Interviewer: The target is a death-on-curing family toxin from a type II toxin-antitoxin system of Thermoleophilia, possibly just one domain of it.

Its sequence: MIPRWRPTVEDYLDLAAVVLDTEHGTLARLPRAALAESAVEAPFASFGGQEAYPDLVEQAAVLVEHLVQNHPLPDGNKRAGFLMAARFLEANGRPWGPQDVERDAGLIEELAAGRVSRAAVTAWITERSG

The starting nanobody: EVQLQASGGGLVQAGGSLRLSCAASGRLSDISYTAWFRQAPGKEREFVTAIFSNGIIWSYTDSVKGRFTISRDNAKNTVYLEMNSLKPEDTAVYYCATIDFDFDSSDNIRGYYYYWGQGTQVTVSS

The two are predicted to dock like this:
Amino acid sequence: MIPRWRPTVEDYLDLAAVVLDTEHGTLARLPRAALAESAVEAPFASFGGQEAYPDLVEQAAVLVEHLVQNHPLPDGNKRAGFLMAARFLEANGRPWGPQDVERDAGLIEELAAGRVSRAAVTAWITERSG
Amino acid sequence: EVQLQASGGGLVQAGGSLRLSCAASGRLSDISYTAWFRQAPGKEREFVTAIFSNGIIWSYTDSVKGRFTISRDNAKNTVYLEMNSLKPEDTAVYYCATIDFDFDSSDNIRGYYYYWGQGTQVTVSS
Repeated sequence: MIPRWRPTVEDYLDLAAVVLDTEHGTLARLPRAALAESAVEAPFASFGGQEAYPDLVEQAAVLVEHLVQNHPLPDGNKRAGFLMAARFLEANGRPWGPQDVERDAGLIEELAAGRVSRAAVTAWITERSG
Repeated sequence: EVQLQASGGGLVQAGGSLRLSCAASGRLSDISYTAWFRQAPGKEREFVTAIFSNGIIWSYTDSVKGRFTISRDNAKNTVYLEMNSLKPEDTAVYYCATIDFDFDSSDNIRGYYYYWGQGTQVTVSS
């Protein structure tokens, strides 16, 4: 059995550097960089000796939720958060799709604003990946 | 409209090498990336590696690290997967896909588009 791939803050910052057209090192020195680390670790939290989120799709929902809402970057948090969750899913055998994304436009915005639940994000990812 | 053509598969002895190509037509955004996936008989599709349009390598799945190298040639709009030290467990149909994301000025996702190439068979004999 292949262990589940888990992103690191370094993976996120590499992605964020592409999104912002800047260098990893520049982002790593920003005051809010620690918020990215907590966001990346959140899906894999344990509680009372048990994983809080054992399901892959829910882990991805937690990941995008925290990266988008924690606002670790000065700009591009929605883009970087979505792409990180998509990469996480792809790396674990669940590539992102299908292609009708205009109906999904705004979900990440609603997530950033705190207007959608994690259950709704999890359902959305379930429909749009696999 | 983007179209992809994957090629370069074949039969090779364990320990051997192959180079797969994924040629793209059409224009992709700066934040698009091209990924290689593989699917062995009776198994789910597995991510292998990906590269952004600007050449930054996104990641390698652990089972291929140190053996596979992804690269791109912007002049030919082609992504390559150089596979070395091949093992029988690398036997699979390999697919390339390019993922293009469209964001508005407020960073909302306006669209995302997957463009898939046809698979190319890689068979590694023991």

Where on the toxin does it sit?

Designer: On a mostly helical face. Target residues L15, V18, F82 and L83 offer hydrophobic surface, bordered by charged K78, R79, R87 and E90 and a loop around W96. The binder meets it with its three CDR loops and some framework. Numbering is sequential along each chain, with no antibody scheme. All structures and binding effects here are computed, not measured.

Interviewer: Each candidate makes swaps in the binder and is compared with the template, the best design so far. What does R110S+G111D do?

Designer: It is predicted to bind more weakly. Both CDR3 residues only graze the target near V101, and afterwards the model cannot place the binder reliably. Losing glycine's flexibility may disturb the loop, but such faint contacts settle nothing.

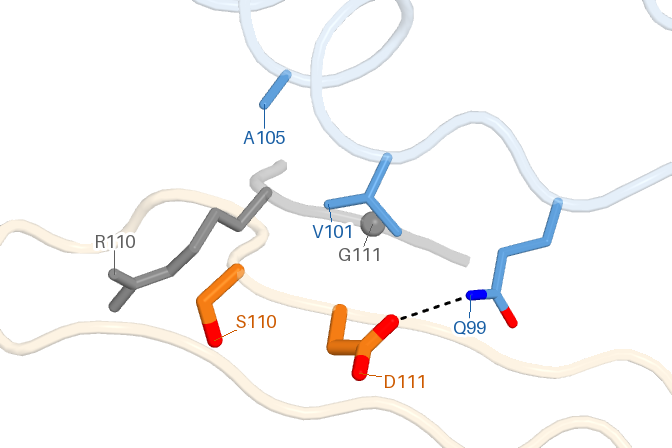
R110S+G111D near target Q99, V101 and A105, with old side chains gray, new ones orange and target residues blue. In every panel, a dashed line is a polar contact in that particular model; the text goes by what most predictions agree on, which may be fewer bonds.

Interviewer: And I99P+G111T+Y114K, all in CDR3?

Designer: The modelled interaction gets weaker, with no dependable pose. Binder I99 and G111 hardly touch the target, but Y114 hydrogen-bonds to target E90 and the W96 backbone. Losing that ring could matter, as could restricting the backbone with proline or threonine. The starting design remains the template.

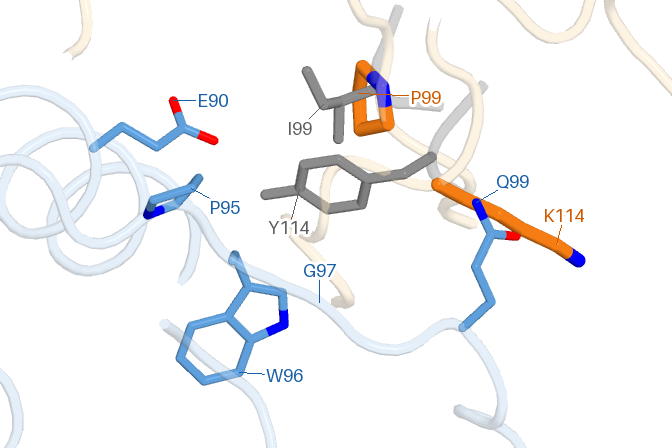
Y114K and I99P, laid onto the earlier pose, by target E90, P95 and W96.

Interviewer: What about I56G+I109P+Y114R?

Designer: This is predicted to bind more tightly and becomes the template. In CDR3, R114 trades tyrosine's hydrogen bonds for a salt bridge with target E90, while P109 keeps the contact with target F82 and adds I108. In CDR2, G56 gives up target V18, and framework E46 gains a salt bridge to target R4. Charge pairing and a compact, rigid proline plausibly help, though the credit can't be divided.

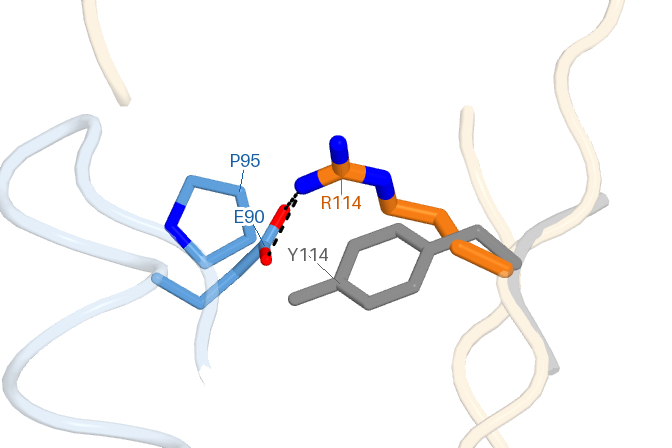
Y114R beside target E90 and P95, with the old binder laid onto the new pose.

Interviewer: How does D107N fare?

Designer: It is predicted to impair binding. This CDR3 aspartate lies against target K78 and R79, forming a salt bridge with R79. Asparagine keeps the shape but offers only a hydrogen bond. The negative charge seems worth having, even with target D75 close by.

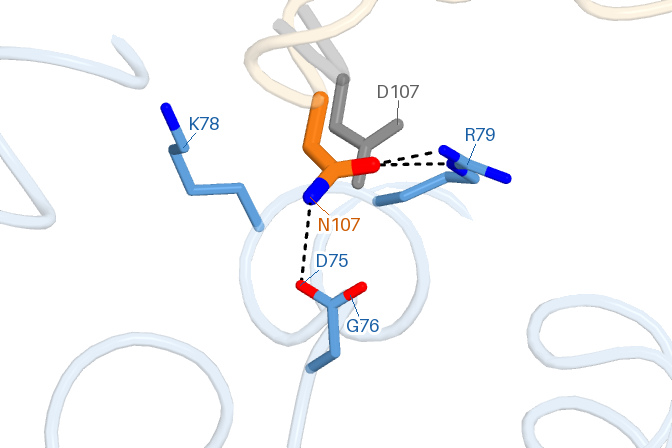
D107N among target D75, G76, K78 and R79.

Interviewer: Suppose we take Y113K+R114Y.

Designer: That is expected to be a much weaker binder. In CDR3, Y113 has no lasting target contact, while R114 supplies the salt bridge to target E90. The model finds no trustworthy arrangement for the candidate. The missing bridge may contribute, but the starting design has tyrosine at 114 too, so K113 could also be responsible.

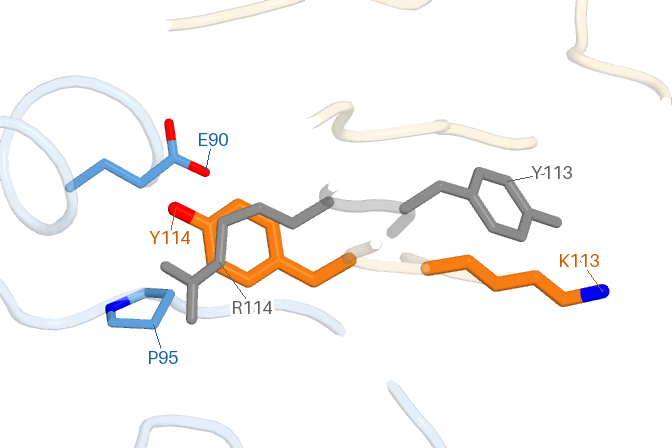
R114Y and Y113K near target E90 and P95.

Interviewer: What happens with S59A+P109T?

Designer: It is less likely to bind, by the model. Alanine loses the contact that S59 in CDR2 makes with target W5. Threonine, replacing the proline nestled against target F82 and I108, merely brushes A105. The salt bridge from binder E46 also goes, so several losses could add up.

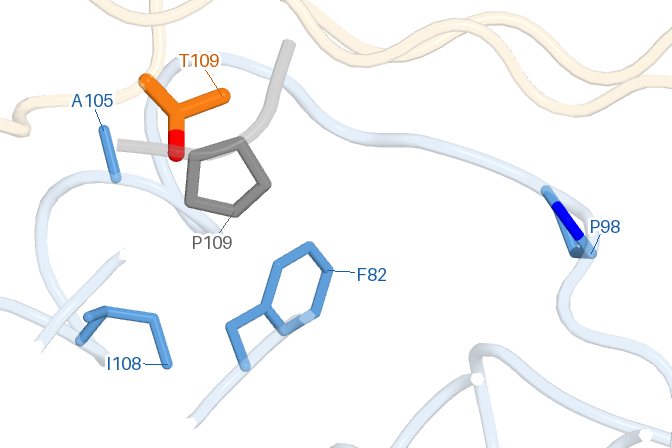
P109T with target F82, P98, A105 and I108.

Interviewer: And F52L+F103Y?

Designer: The modelled interaction weakens. Leucine in CDR2 actually reaches further, adding target D14 and V18 to L15. In CDR3, tyrosine gains a hydrogen bond to target R79 but leaves F82 and L83, which the phenylalanine covers. Binder E46 again loses its bridge. A polar contact may be poor compensation for hydrophobic burial, though neither swap is isolated.

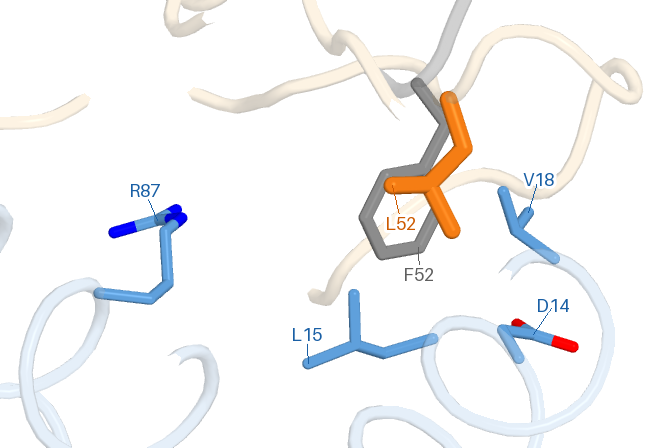
F52L facing target D14, L15, V18 and R87.

Interviewer: What does I57P+I99V bring?

Designer: It is predicted to improve binding, and both swaps enter the template. Position 57 in CDR2 skims target D14 and position 99 in CDR3 skims target E90, before and after. Binder R110 settles against target V101. The contacts explain little, and a change in loop shape is only a guess.

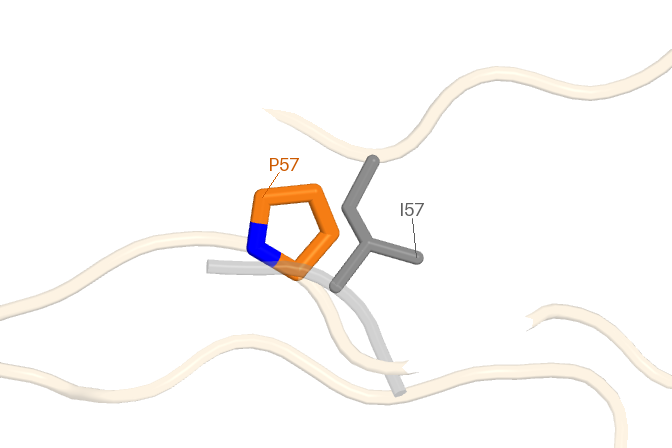
I57P, with no target residue close enough to be drawn.

Interviewer: How about D30R+S53R?

Designer: This is expected to be a stronger binder, and it becomes the template. In CDR1, D30 scarcely reaches target V18. The longer arginine hydrogen-bonds to the backbone of target V18 and V19 and lies against D21, despite positive R79 nearby. Position 53 in CDR2 has no persistent contact either way, so R30 is the likelier contributor.

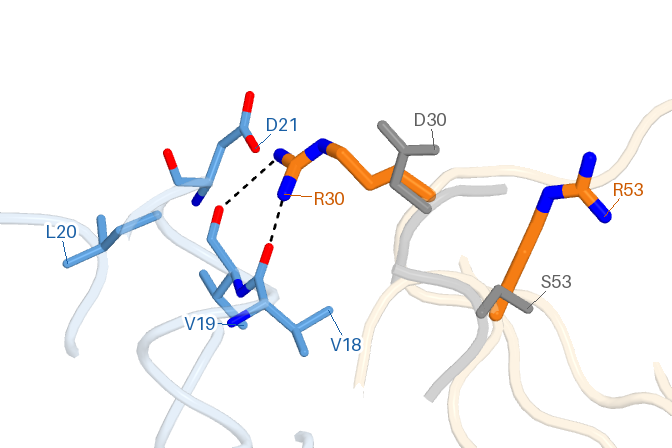
D30R and S53R near target V18, V19, L20 and D21.

Interviewer: What do you make of D107P+G111Y?

Designer: It is predicted to bind much more weakly. Proline removes the salt bridge to target R79, leaving a backbone hydrogen bond. Tyrosine adds contact with target V101, but the binder shifts, and its S106 and N108 lose hydrogen bonds to target K78 and E109. Lost charge and a more constrained CDR3 could both contribute.

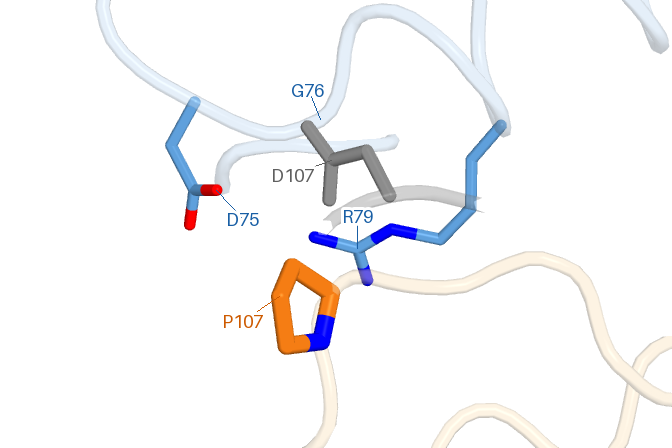
D107P by target D75, G76 and R79, with the old binder laid onto the new pose.

Interviewer: And D102Y alone?

Designer: The modelled interaction gets stronger, so the template takes it. Neither side chain at this CDR3 position holds a target contact. Elsewhere, binder I31 meets target L83 as binder F103 leaves it, and binder N108 gains target K78 and A105, while some hydrogen bonds to the target backbone go. The effect looks indirect, perhaps through how the loops settle.

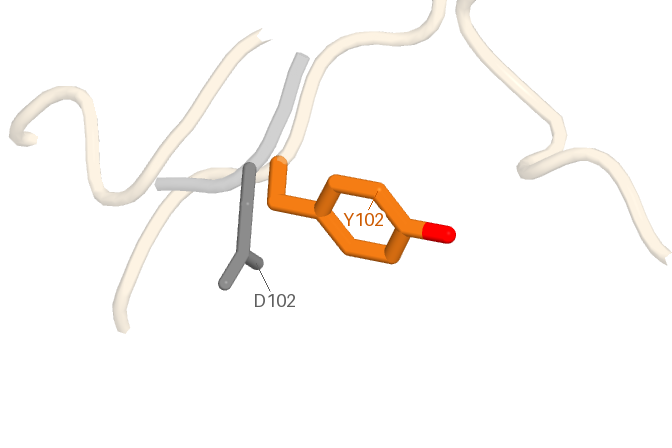
D102Y, with no target residue near enough to be drawn.

Interviewer: What follows from Y33D+D107W?

Designer: By the model, it is far less likely to bind, and its placement is uncertain. Y33 in CDR1 hydrogen-bonds to target E90, where aspartate would set acid against acid. Tryptophan at 107 replaces the partner of target R79 with neutral bulk. Either could be costly.

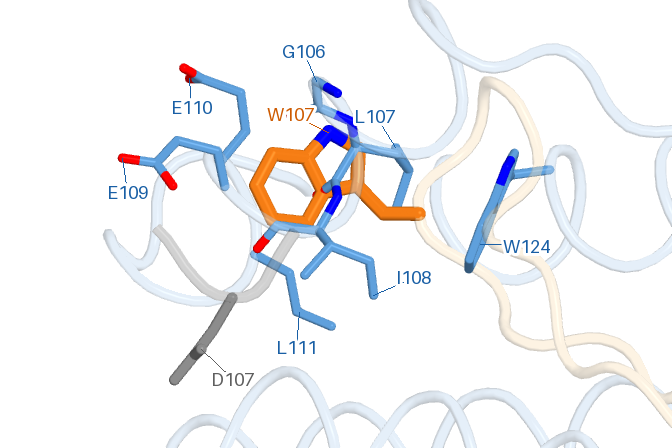
D107W, laid onto the earlier pose, with target I108, E109, W124 and their neighbours.

Interviewer: What about P109F?

Designer: Binding is predicted to be weaker. Proline fits against target F82, D104, A105 and I108. Phenylalanine keeps F82 and D104 and reaches W124, but loses A105 and I108, while binder Y112 comes away from target F82. The larger ring seems to unsettle this part of CDR3.

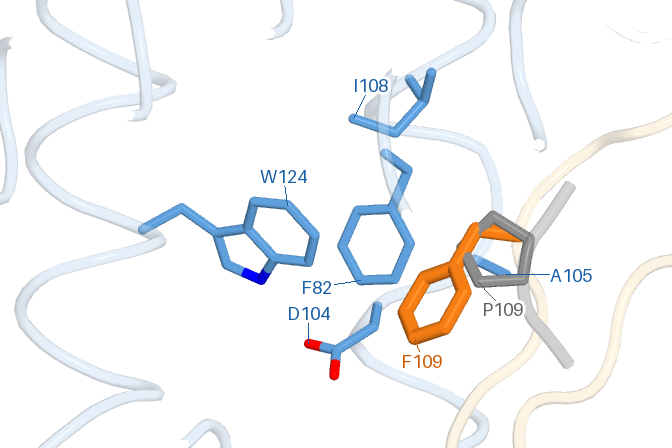
P109F amid target F82, D104, A105, I108 and W124.

Interviewer: And R30N?

Designer: It is expected to be a weaker binder. Asparagine keeps none of arginine's contacts with target V18, V19 and D21. It can donate hydrogen bonds but is probably too short to reach from CDR1. This single swap supports a real role for R30 in the model.

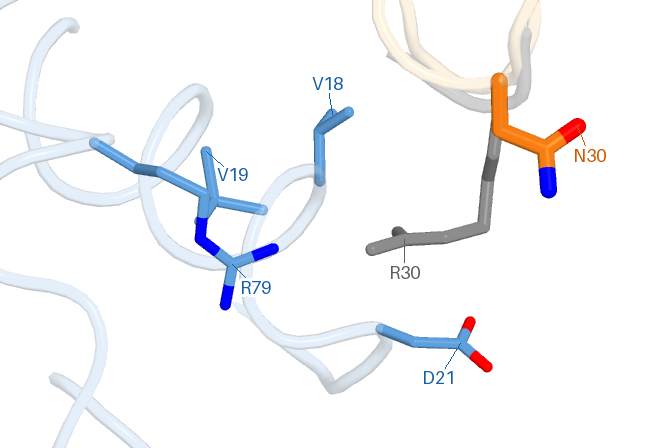
R30N near target V18, V19, D21 and R79.

Interviewer: Where does F52Y+P109K land?

Designer: It is predicted to impair binding severely. Tyrosine in CDR2 keeps target L15 and V18 and hydrogen-bonds to R87, but loses L83. Lysine abandons all of proline's contacts around target F82, and the binder shifts. Both swaps bring polar groups to largely hydrophobic surface, which may explain the size of the drop.

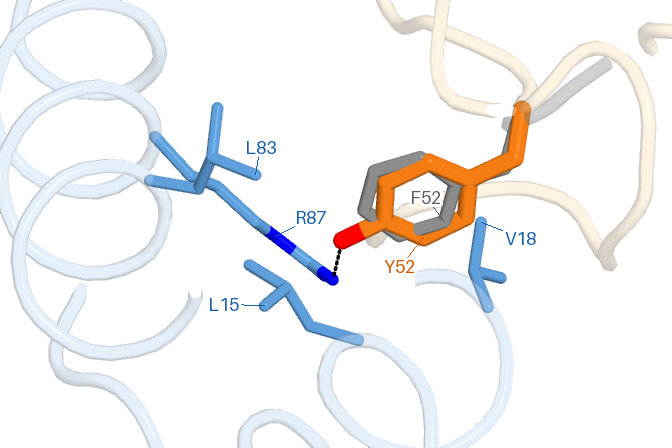
F52Y beside target L15, V18, L83 and R87.

Interviewer: What of R30S+F101Y+R114Y?

Designer: The modelled interaction gets far weaker, and the pose moves. Serine loses the hydrogen bonds to the target's V18 and V19 backbone, and Y114 reduces the salt bridge with target E90 to a hydrogen bond. Y101 in CDR3 still lies against target F82, L83 and A86, but brings a hydroxyl to that nonpolar patch.

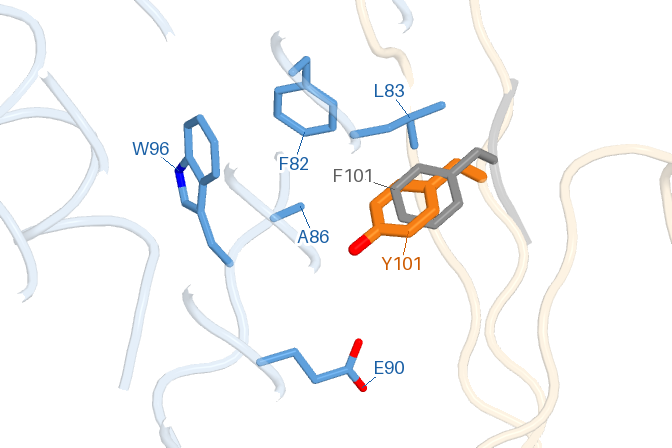
F101Y with target F82, L83, A86, E90 and W96.

Interviewer: How does Y33W+R114G do?

Designer: It is predicted to bind more weakly. Tryptophan in CDR1 preserves the hydrogen bond to target E90 and spreads onto A86 and R87, while glycine forfeits the salt bridge to E90. The wider contact apparently can't make up for that, although tryptophan's own effect is unknown.

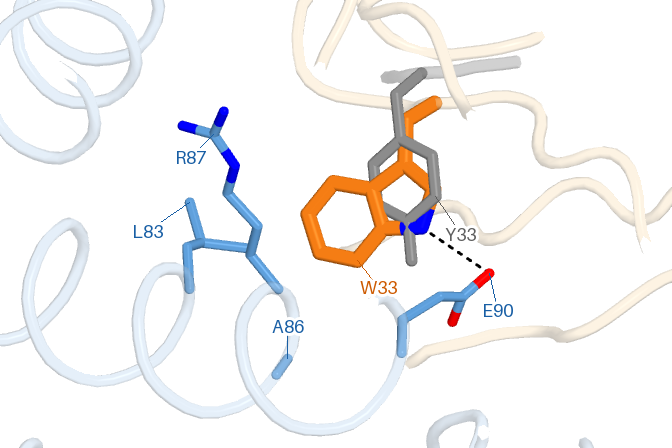
Y33W against target L83, A86, R87 and E90.

Interviewer: And R30S+R114Y?

Designer: It is less likely to bind, by the model. S30 only grazes target V18, and Y114 touches target P95 and hydrogen-bonds to E90 without pairing charges. The drop is smaller than with F101Y included, which suggests that the hydroxyl at 101 carries its own cost, at least in this combination.

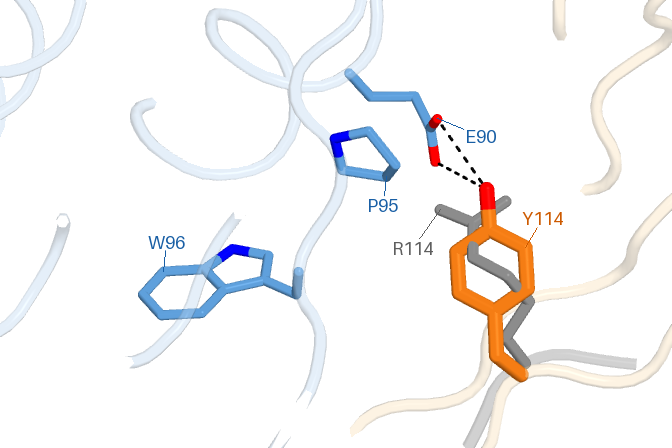
R114Y next to target E90, P95 and W96.

Interviewer: Which design comes out best overall?

Designer: The template carrying D30R+S53R+I56G+I57P+I99V+D102Y+I109P+Y114R. It is predicted to bind far more tightly than the start, and the model is confident about its interface.

Its sequence: EVQLQASGGGLVQAGGSLRLSCAASGRLSRISYTAWFRQAPGKEREFVTAIFRNGGPWSYTDSVKGRFTISRDNAKNTVYLEMNSLKPEDTAVYYCATVDFYFDSSDNPRGYYRYWGQGTQVTVSS

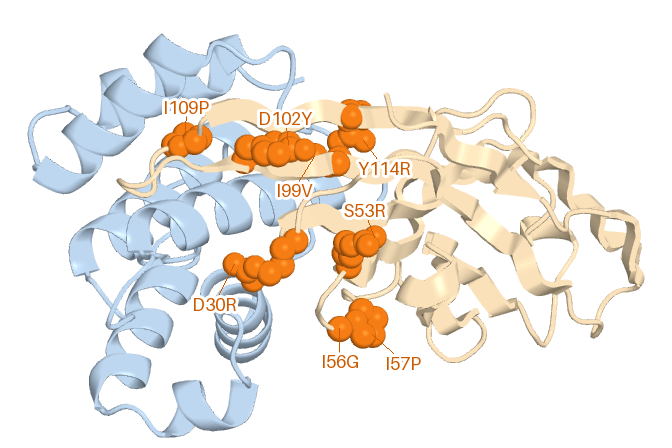
The final complex, with the target pale blue, the binder pale orange and side chains that differ from the start as orange spheres.

Interviewer: So what does this target want from a binder?

Designer: The predictions favor a hydrophobic centre with well-placed charges around it. Binder F52, F101 and F103 cover the surface formed by target L15, V18, F82 and L83, while compact P109 and aromatic Y112 also meet F82. Around them, the model prefers an acid at binder 107 for target R79 and a long hydrogen-bond donor, arginine, at 30 for the target's V18 and V19 backbone. Binder Y33 and R114 engage target E90, though their support comes only from combined swaps. Tyrosine at 102 is favored without any steady contact of its own.

The predictions discourage neutralizing 107, shortening 30 and putting a bulky ring at 109. With less certainty, they also count against polar residues at 109, hydroxyls on the central phenylalanines, an acid facing target E90 and replacing binder G111.